The surface that this binder covers lies on the C-terminal domain of glutathione S-transferase U28 from Arabidopsis thaliana. It is built mostly from helices, with a stretch of nonpolar and aromatic side chains bordered by arginines and aspartates. The binder is a 65-residue miniprotein with three helices. All structures and outcomes here are computed predictions, untested by experiment.

Target sequence: DPQSRATARFWADYADKTISFEGGRKIWGNKKGEEQEKGKKEFLESLKVLEAELGDKSYFGGETFGYVDITLVPFYSWFYALEKCGDFSVEAECPKIVAWGKRCVERNSVAATLPESEKVYQQVLKL

Starting binder: SIEYMKQVMKFVLLSIKETKGLTREEKKEIIVRVLSNMFGPERAEELLQLVKELLPKEYEEAMNN

Predicted structure:
Amino acid sequence: DPQSRATARFWADYADKTISFEGGRKIWGNKKGEEQEKGKKEFLESLKVLEAELGDKSYFGGETFGYVDITLVPFYSWFYALEKCGDFSVEAECPKIVAWGKRCVERNSVAATLPESEKVYQQVLKL
Amino acid sequence: SIEYMKQVMKFVLLSIKETKGLTREEKKEIIVRVLSNMFGPERAEELLQLVKELLPKEYEEAMNN
Repeated sequence: DPQSRATARFWADYADKTISFEGGRKIWGNKKGEEQEKGKKEFLESLKVLEAELGDKSYFGGETFGYVDITLVPFYSWFYALEKCGDFSVEAECPKIVAWGKRCVERNSVAATLPESEKVYQQVLKL
Repeated sequence: SIEYMKQVMKFVLLSIKETKGLTREEKKEIIVRVLSNMFGPERAEELLQLVKELLPKEYEEAMNN
């Protein structure tokens, strides 16, 4: 479906701007202060837009796991590190996104693949 | 880290393999997009070649599903 494919690319492009290494670096790469708060605000604002797009769907692809979900779920493993570095809660701000991330990683084959959140945090600390 | 990238890309390749309806072009877009977003756009092509070297079976299974 060409229209569905275009929509998927649009949202992936939107997310690329902030749900990325560069967006995360504004949080884990800054000390507590104005720059970190700006990074946290930008990150959460983007997640809230994505949460609104997710709505009541199980996945960004609707009832099935799809293009956008595959591109975003790897970054879900960074949430813990960002929360620790920035002292905030993604679940408090965007509960549907966190529920979505849990659904994705609990898919049978996926759960064994992604790095544990604590290991991701330890790698961020080495940066 | 190479091990972290390998774990992330194993997840991505498995997810592609299990997802119906993706064109070969879309599969490549996903792989490159994730590499760019997680590790930086400057390294995406280098890391793509490394993924093919480190995860050849997973890559082939994803691209040929």

At the start, the binder's first helix lays Y4 against target W78 and P115, and F11 against target V73, P74, V110 and L114. Its second helix rests I30, V34 and M38 on the target stretch from Y67 to W78. Along that same helix, E26 and E29 pair with the target's arginines, while R33 and N37 meet its aspartates. Each candidate makes several swaps in the running best, which at first is this starting binder.

The first candidate carries S15Q, E18D and P41K, and predicted affinity rises. In the first helix, Q15 keeps serine's contact with target I70 and also reaches F65. The shorter D18 gives up a salt bridge to target R107 and a hydrogen bond to S109, while K41, in a loop, only grazes target E22. Glutamine's reach may outweigh those losses, but no swap is tested alone. All three are carried forward.

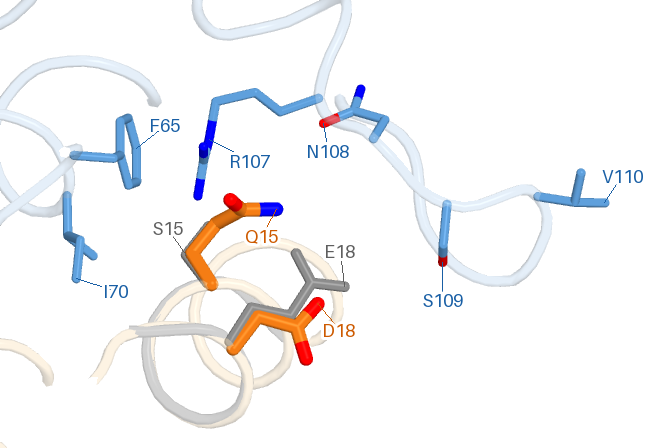
S15Q and E18D beside target F65, I70, R107 and S109, with old side chains gray, new ones orange and target residues blue. Each close-up shows one of several predicted models, with close polar atoms joined by dashes; some don't hold up in repeat predictions, and the text doesn't count them.

With T19Q, E29W, S36K and M38F, predicted affinity falls sharply. W29 lies against target R9 and Y67 but cannot replace glutamate's salt bridge and hydrogen bond to them, a plausible cost. Q19 adds a hydrogen bond to the backbone of target F65, K36 hardly reaches the target, and F38 has the same neighbours as methionine did.

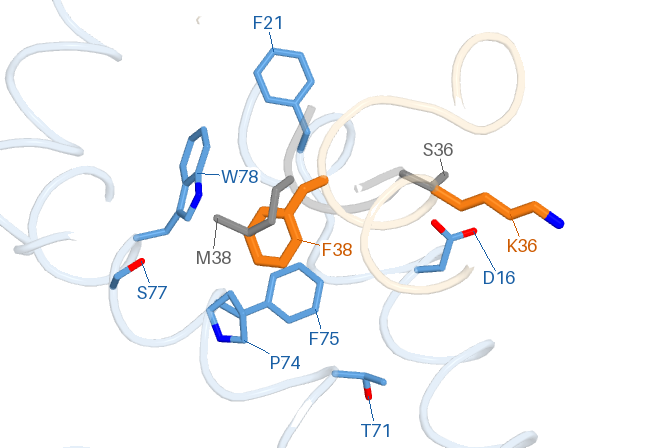
M38F and S36K with target D16, P74, F75 and W78.

Next come I16R, E26K, V34M and N37D, which bring a large fall in predicted affinity. The binder cannot be placed reliably, so only the old contacts offer clues. E26 pairs with target R5, and N37 hydrogen-bonds to target D16. Lysine and aspartate would put like charges together at both sites, which could disrupt docking.

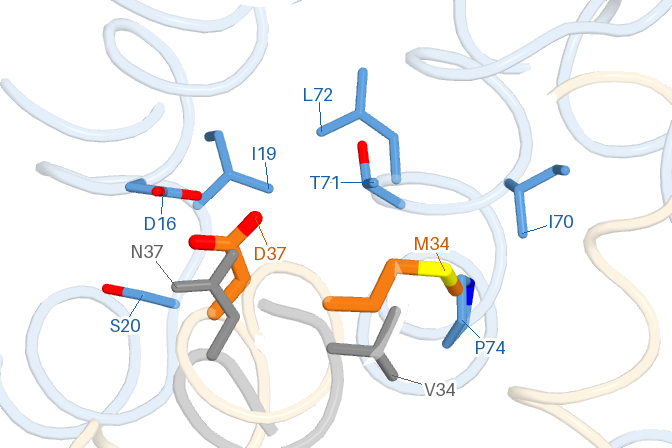
N37D and V34M, laid onto the earlier design's pose, near target D16, S20, T71 and P74.

Combining Q7V, E26Y and N37W sends predicted affinity steeply down. V7 cannot make glutamine's hydrogen bond to the backbone of target T113. Y26 still touches target R5 but has no charge to pair with it, and W37 trades the hydrogen bond to target D16 for contact with P74 and F75. Added nonpolar surface seems a poor substitute for these polar links.

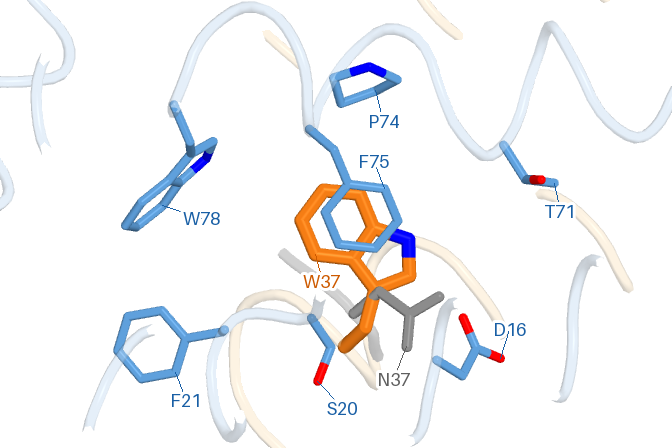
N37W among target D16, S20, F21, P74 and F75.

A candidate with F11V, T23G and E29D shows a large drop in predicted affinity. Valine is much smaller than phenylalanine and no longer reaches target V73. D29 keeps the hydrogen bond to target Y67 but loses the salt bridge to R9, suggesting that length matters as well as charge. G23 sheds only a faint contact, though it may loosen its loop.

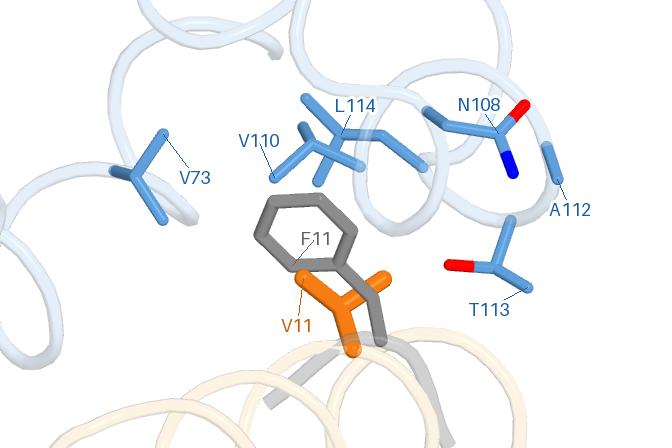
F11V near target V73, V110, T113 and L114.

When V8L, L22Y, E29Y and R33K are made together, predicted affinity falls a long way. K33 preserves the salt bridges to target D13 and D16, yet lacks arginine's contacts with target A12, T71 and Y67. Arginine's broad, flat tip can pack and hydrogen-bond in ways that lysine cannot. Y29 also forfeits the charge pair with target R9, and new hydrogen bonds from both tyrosines apparently do not compensate.

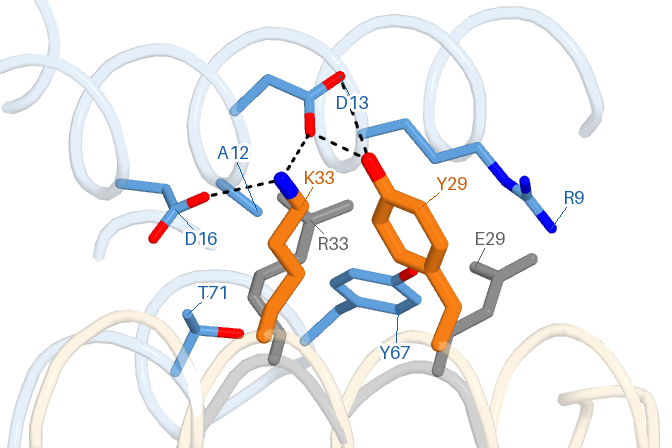
R33K and E29Y facing target R9, D13, D16 and Y67.

The swaps V32Y, E42D, E45P and E53R raise predicted affinity. They sit in the binder's second helix, the following loop and the third helix, and none has a lasting contact with the target before or after. The contacts do not explain the gain, although an effect on the binder's own fold is possible. This candidate becomes the running best.

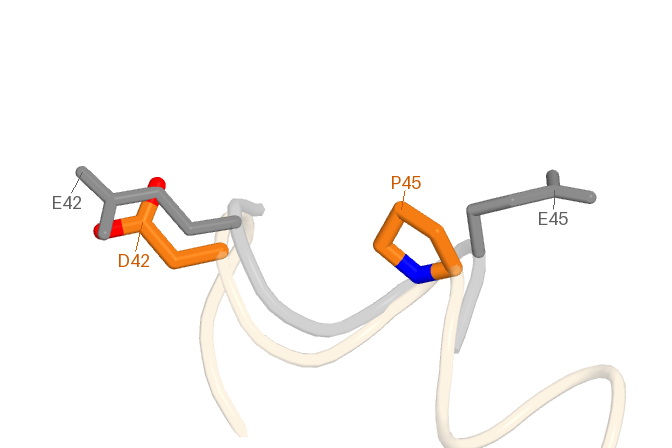
E42D and E45P, with no target residue close enough to draw.

For S1A, L14F, E29V and F39V, the fall in predicted affinity is large. V29 merely brushes target R9 and Y67, where glutamate bonds to both. F14 shifts from target A112 to T113, and A1 and V39 lose marginal contacts. Suspicion again rests on losing E29, though the other swaps may contribute.

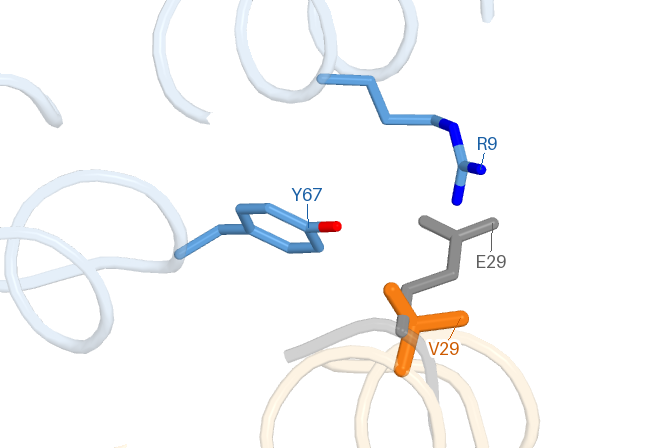
E29V beside target R9 and Y67.

G21Y, E29I, S36I and N37R together lower predicted affinity. I29 loses the same polar links as valine, and I36 remains peripheral. However, R37 forms a salt bridge with target D16 and hydrogen bonds to the target backbone at A12, I19 and T71, while Y21 bonds to the backbone of target Y67. These additions may be why the fall is milder than in other candidates that replace E29.

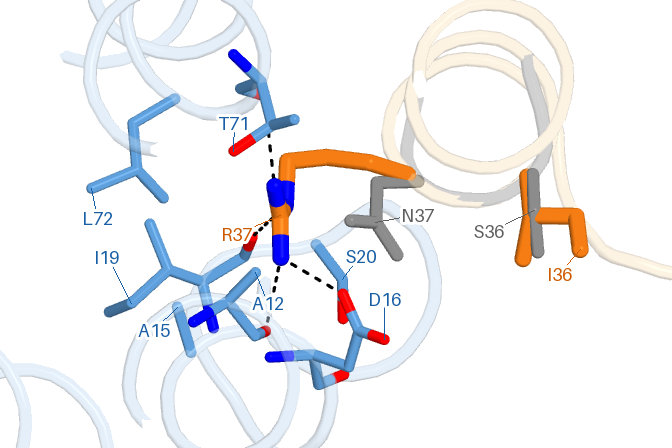
N37R and S36I with target A12, D16, I19, S20 and T71.

Another candidate introduces I2E, K6L and K28G, and predicted affinity falls. None of these helical positions holds on to the target with either side chain. Elsewhere, binder K41 loses a backbone hydrogen bond to target E22, but the contacts give no direct link between that and the swaps.

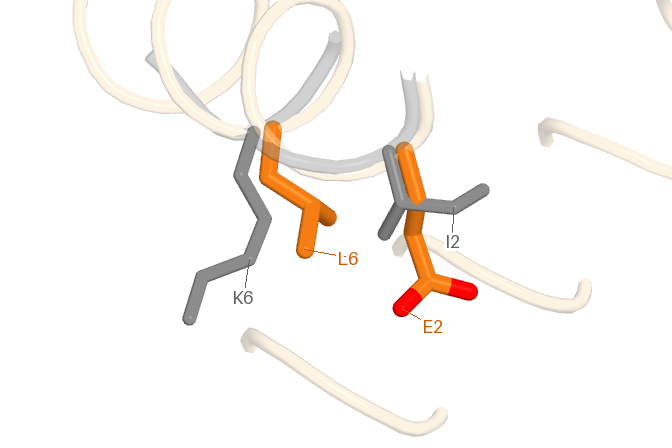
I2E and K6L, with no target residue within drawing range.

Joining I2E and K6L to Q15E and L48A also lowers predicted affinity. Only position 15 is at the interface. There, glutamate stays against target F65 and I70 and replaces a hydrogen bond to target N108 with one to S109 and a salt bridge to R107. That looks favorable locally, but binder Q7 loses its bond to target T113. A new salt bridge does not guarantee a better design overall.

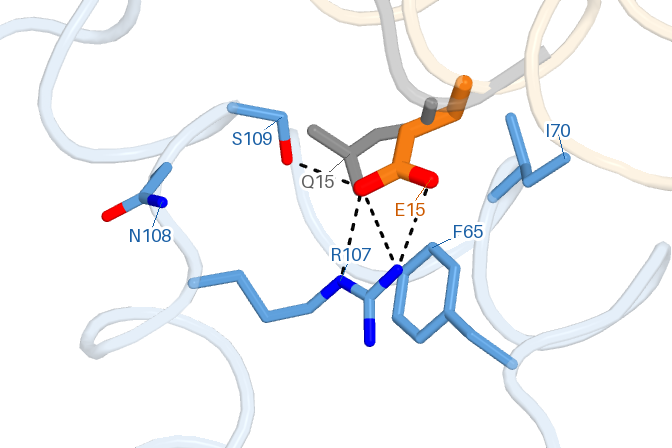
Q15E among target F65, I70, R107, N108 and S109.

With Q7Y, Q15G, T19W and T23E, predicted affinity drops steeply. Y7 loses the hydrogen bond to the backbone of target T113, and G15 gives up nearly all of glutamine's hold on target F65, I70 and N108. W19 moves from target I70 to G66 and Y67, while E23 makes no lasting contact. The first helix probably loses anchorage, and glycine may destabilize it too.

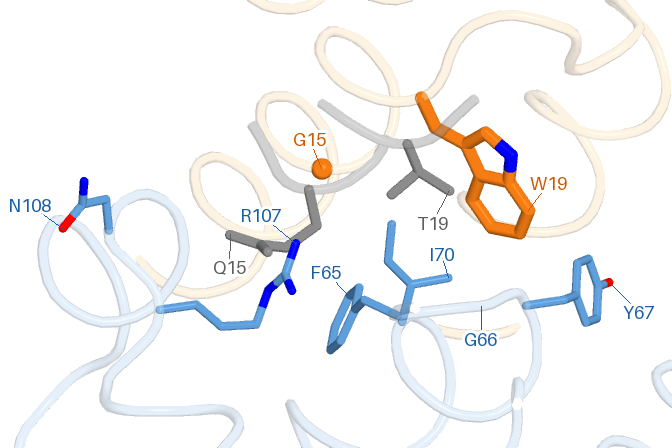
T19W and Q15G near target F65, G66, Y67 and I70.

The set E26W, I30H, R33N and N37Y produces a large fall in predicted affinity, and the binder's placement becomes uncertain. In the running best, these second-helix positions supply salt bridges to target R5, R9, D13 and D16, nonpolar contact with target Y67, I70 and T71, and a hydrogen bond to D16. Replacing them all likely removes much of what aligns this helix.

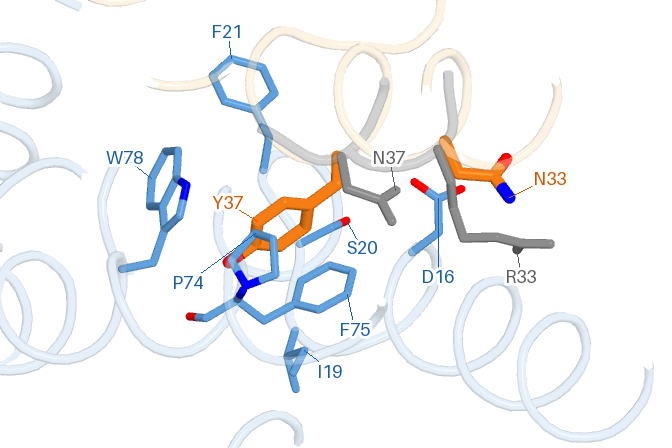
N37Y and R33N with target D16, S20, F21 and F75.

After T19I, L22K, E26F and R33L, predicted affinity is far lower. F26 and L33 cannot form the salt bridges that their predecessors make to the target's arginines and aspartates. K22 replaces a leucine resting on target Y67 with a positive charge near target R5, and I19 only skims target I70. Lost attraction and added repulsion are a reasonable explanation.

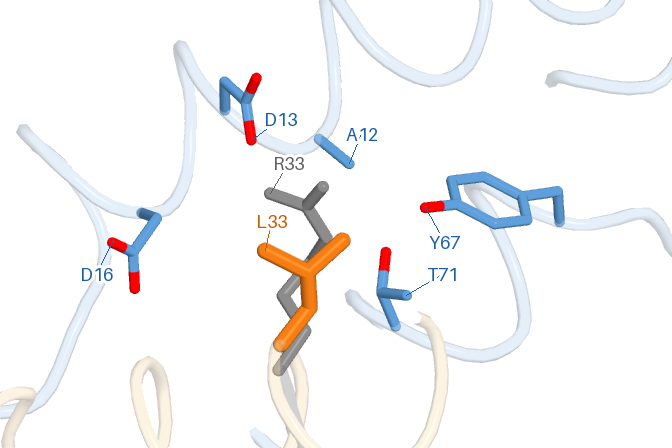
R33L opposite target A12, D13, D16, Y67 and T71.

The combination I2E, K28G and L50E leaves predicted affinity essentially unchanged, and the running best stays. The swaps lie one in each helix, with no sustained target contact before or after. Since I2E and K28G accompany a fall when joined by K6L, this result casts suspicion on K6L without isolating it.

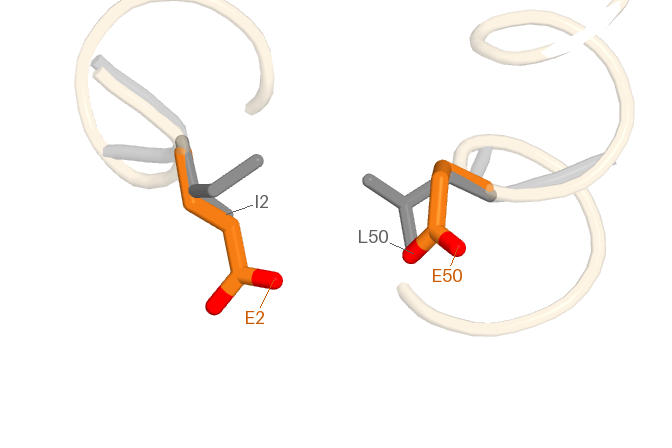
I2E and L50E, too far from the target for any of its residues to appear.

Making Q7S, L14E, M38F and K41P cuts predicted affinity sharply. The short S7 keeps contact with target P115 but misses the backbone of T113. E14 leaves target A112, and P41 loses the backbone hydrogen bond to target E22. F38 retains methionine's partners, although nearby binder V34 comes away from target P74. Both candidates containing F38 fare badly, so a rigid ring may fit less well here, but each has other losses.

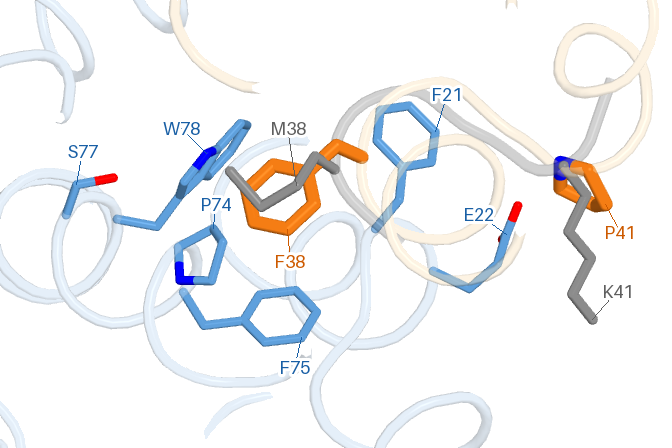
M38F and K41P near target E22, P74, F75 and W78.

With I2E, D18E, K28G and L48A, predicted affinity rises. Position 18 returns to glutamate, which now just brushes target S109 without recovering its original salt bridge, and the other three positions remain out of contact. Elsewhere, binder Q7 gains a hydrogen bond to target K119 and F11 adds target P74 and V110, while Y4 loses its bond to target W78. The first helix may be settling differently, though no single swap can take the credit. All four enter the running best.

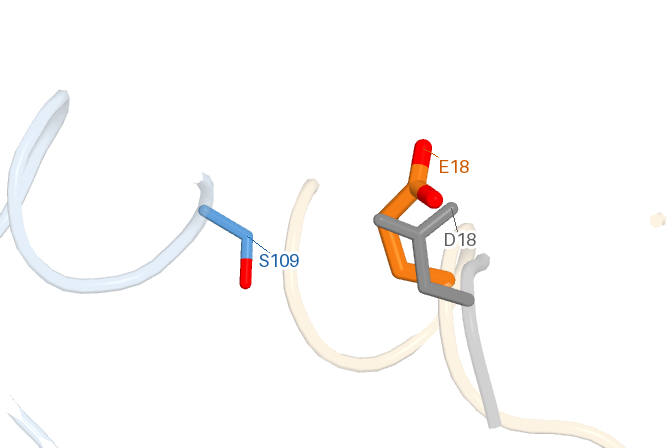
D18E next to target S109.

Swapping in Q7Y, L22W and E26W makes predicted affinity fall. Y7 stays on target P115 but lacks glutamine's hydrogen bonds to target T113 and K119. W26 lies against target R5 and R9 without the salt bridges, while W22 extends from target Y67 to I70. Once more, larger rings do not appear to repay the loss of polar bonds.

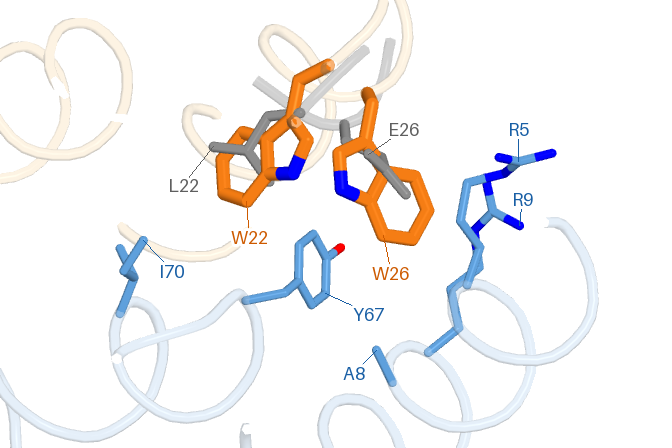
E26W and L22W beside target R5, R9, Y67 and I70.

A candidate bearing S1T, Q7N, E26D and G40E suffers a steep fall in predicted affinity. N7 and D26 are each one carbon shorter than the residues they replace. N7 loses the hydrogen bonds to target T113 and K119, and D26 keeps its salt bridges but no longer nestles against target R5 and Y67. T1 loses a backbone hydrogen bond to target Q123, while E40 gains contact with target F21. Even conservative swaps seem costly when they shorten a side chain's reach.

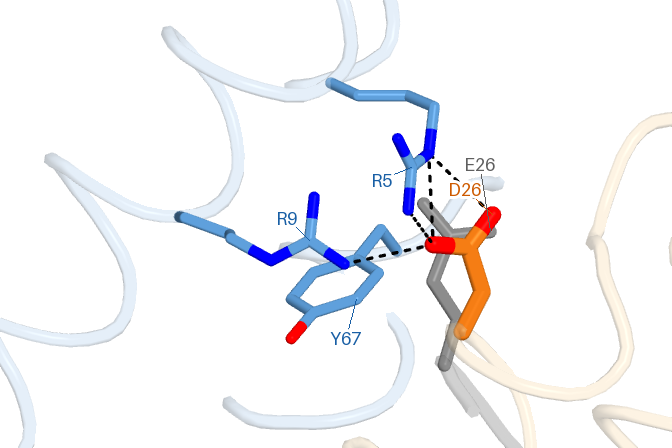
E26D with target R5, R9 and Y67.

The best design overall is the candidate that adds I2E, D18E, K28G and L48A. It differs from the start by I2E, S15Q, K28G, V32Y, P41K, E42D, E45P, L48A and E53R, with position 18 back at glutamate. Its predicted affinity is far above that of the starting binder, and its interface is modelled with confidence.

Final binder: SEEYMKQVMKFVLLQIKETKGLTREEKGEIIYRVLSNMFGKDRAPELAQLVKRLLPKEYEEAMNN

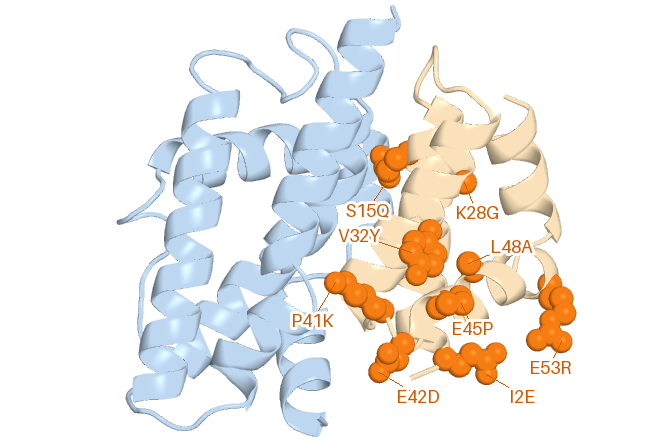
The final complex, with the target pale blue, the binder pale orange and side chains that differ from the start as orange spheres.

Against this target, the predictions favor a nonpolar centre flanked by polar side chains long enough to reach their partners. On the binder's first helix, that means a large hydrophobic F11 against target V73, P74, V110 and L114, with glutamines on either side: Q7 bonding to target T113 and K119, and Q15 lying on target F65 and I70 while bonding to S109. Binder L22, I30, V34 and M38 supply aliphatic or flexible nonpolar cover for target Y67, I70, P74 and W78.

On the second helix, they favor glutamates at 26 and 29 facing target R5 and R9, arginine at 33 spanning target D13 and D16, and a hydrogen-bond donor such as asparagine at 37. Positions away from the interface also appear to matter, for reasons the contacts leave open. Because the swaps come in groups, each preference is an inference. The predictions argue most consistently against shortening the side chains at 7, 26, 29 and 33, trading their polar bonds for aromatic or aliphatic bulk, and bringing like charges up to the target's arginines and aspartates.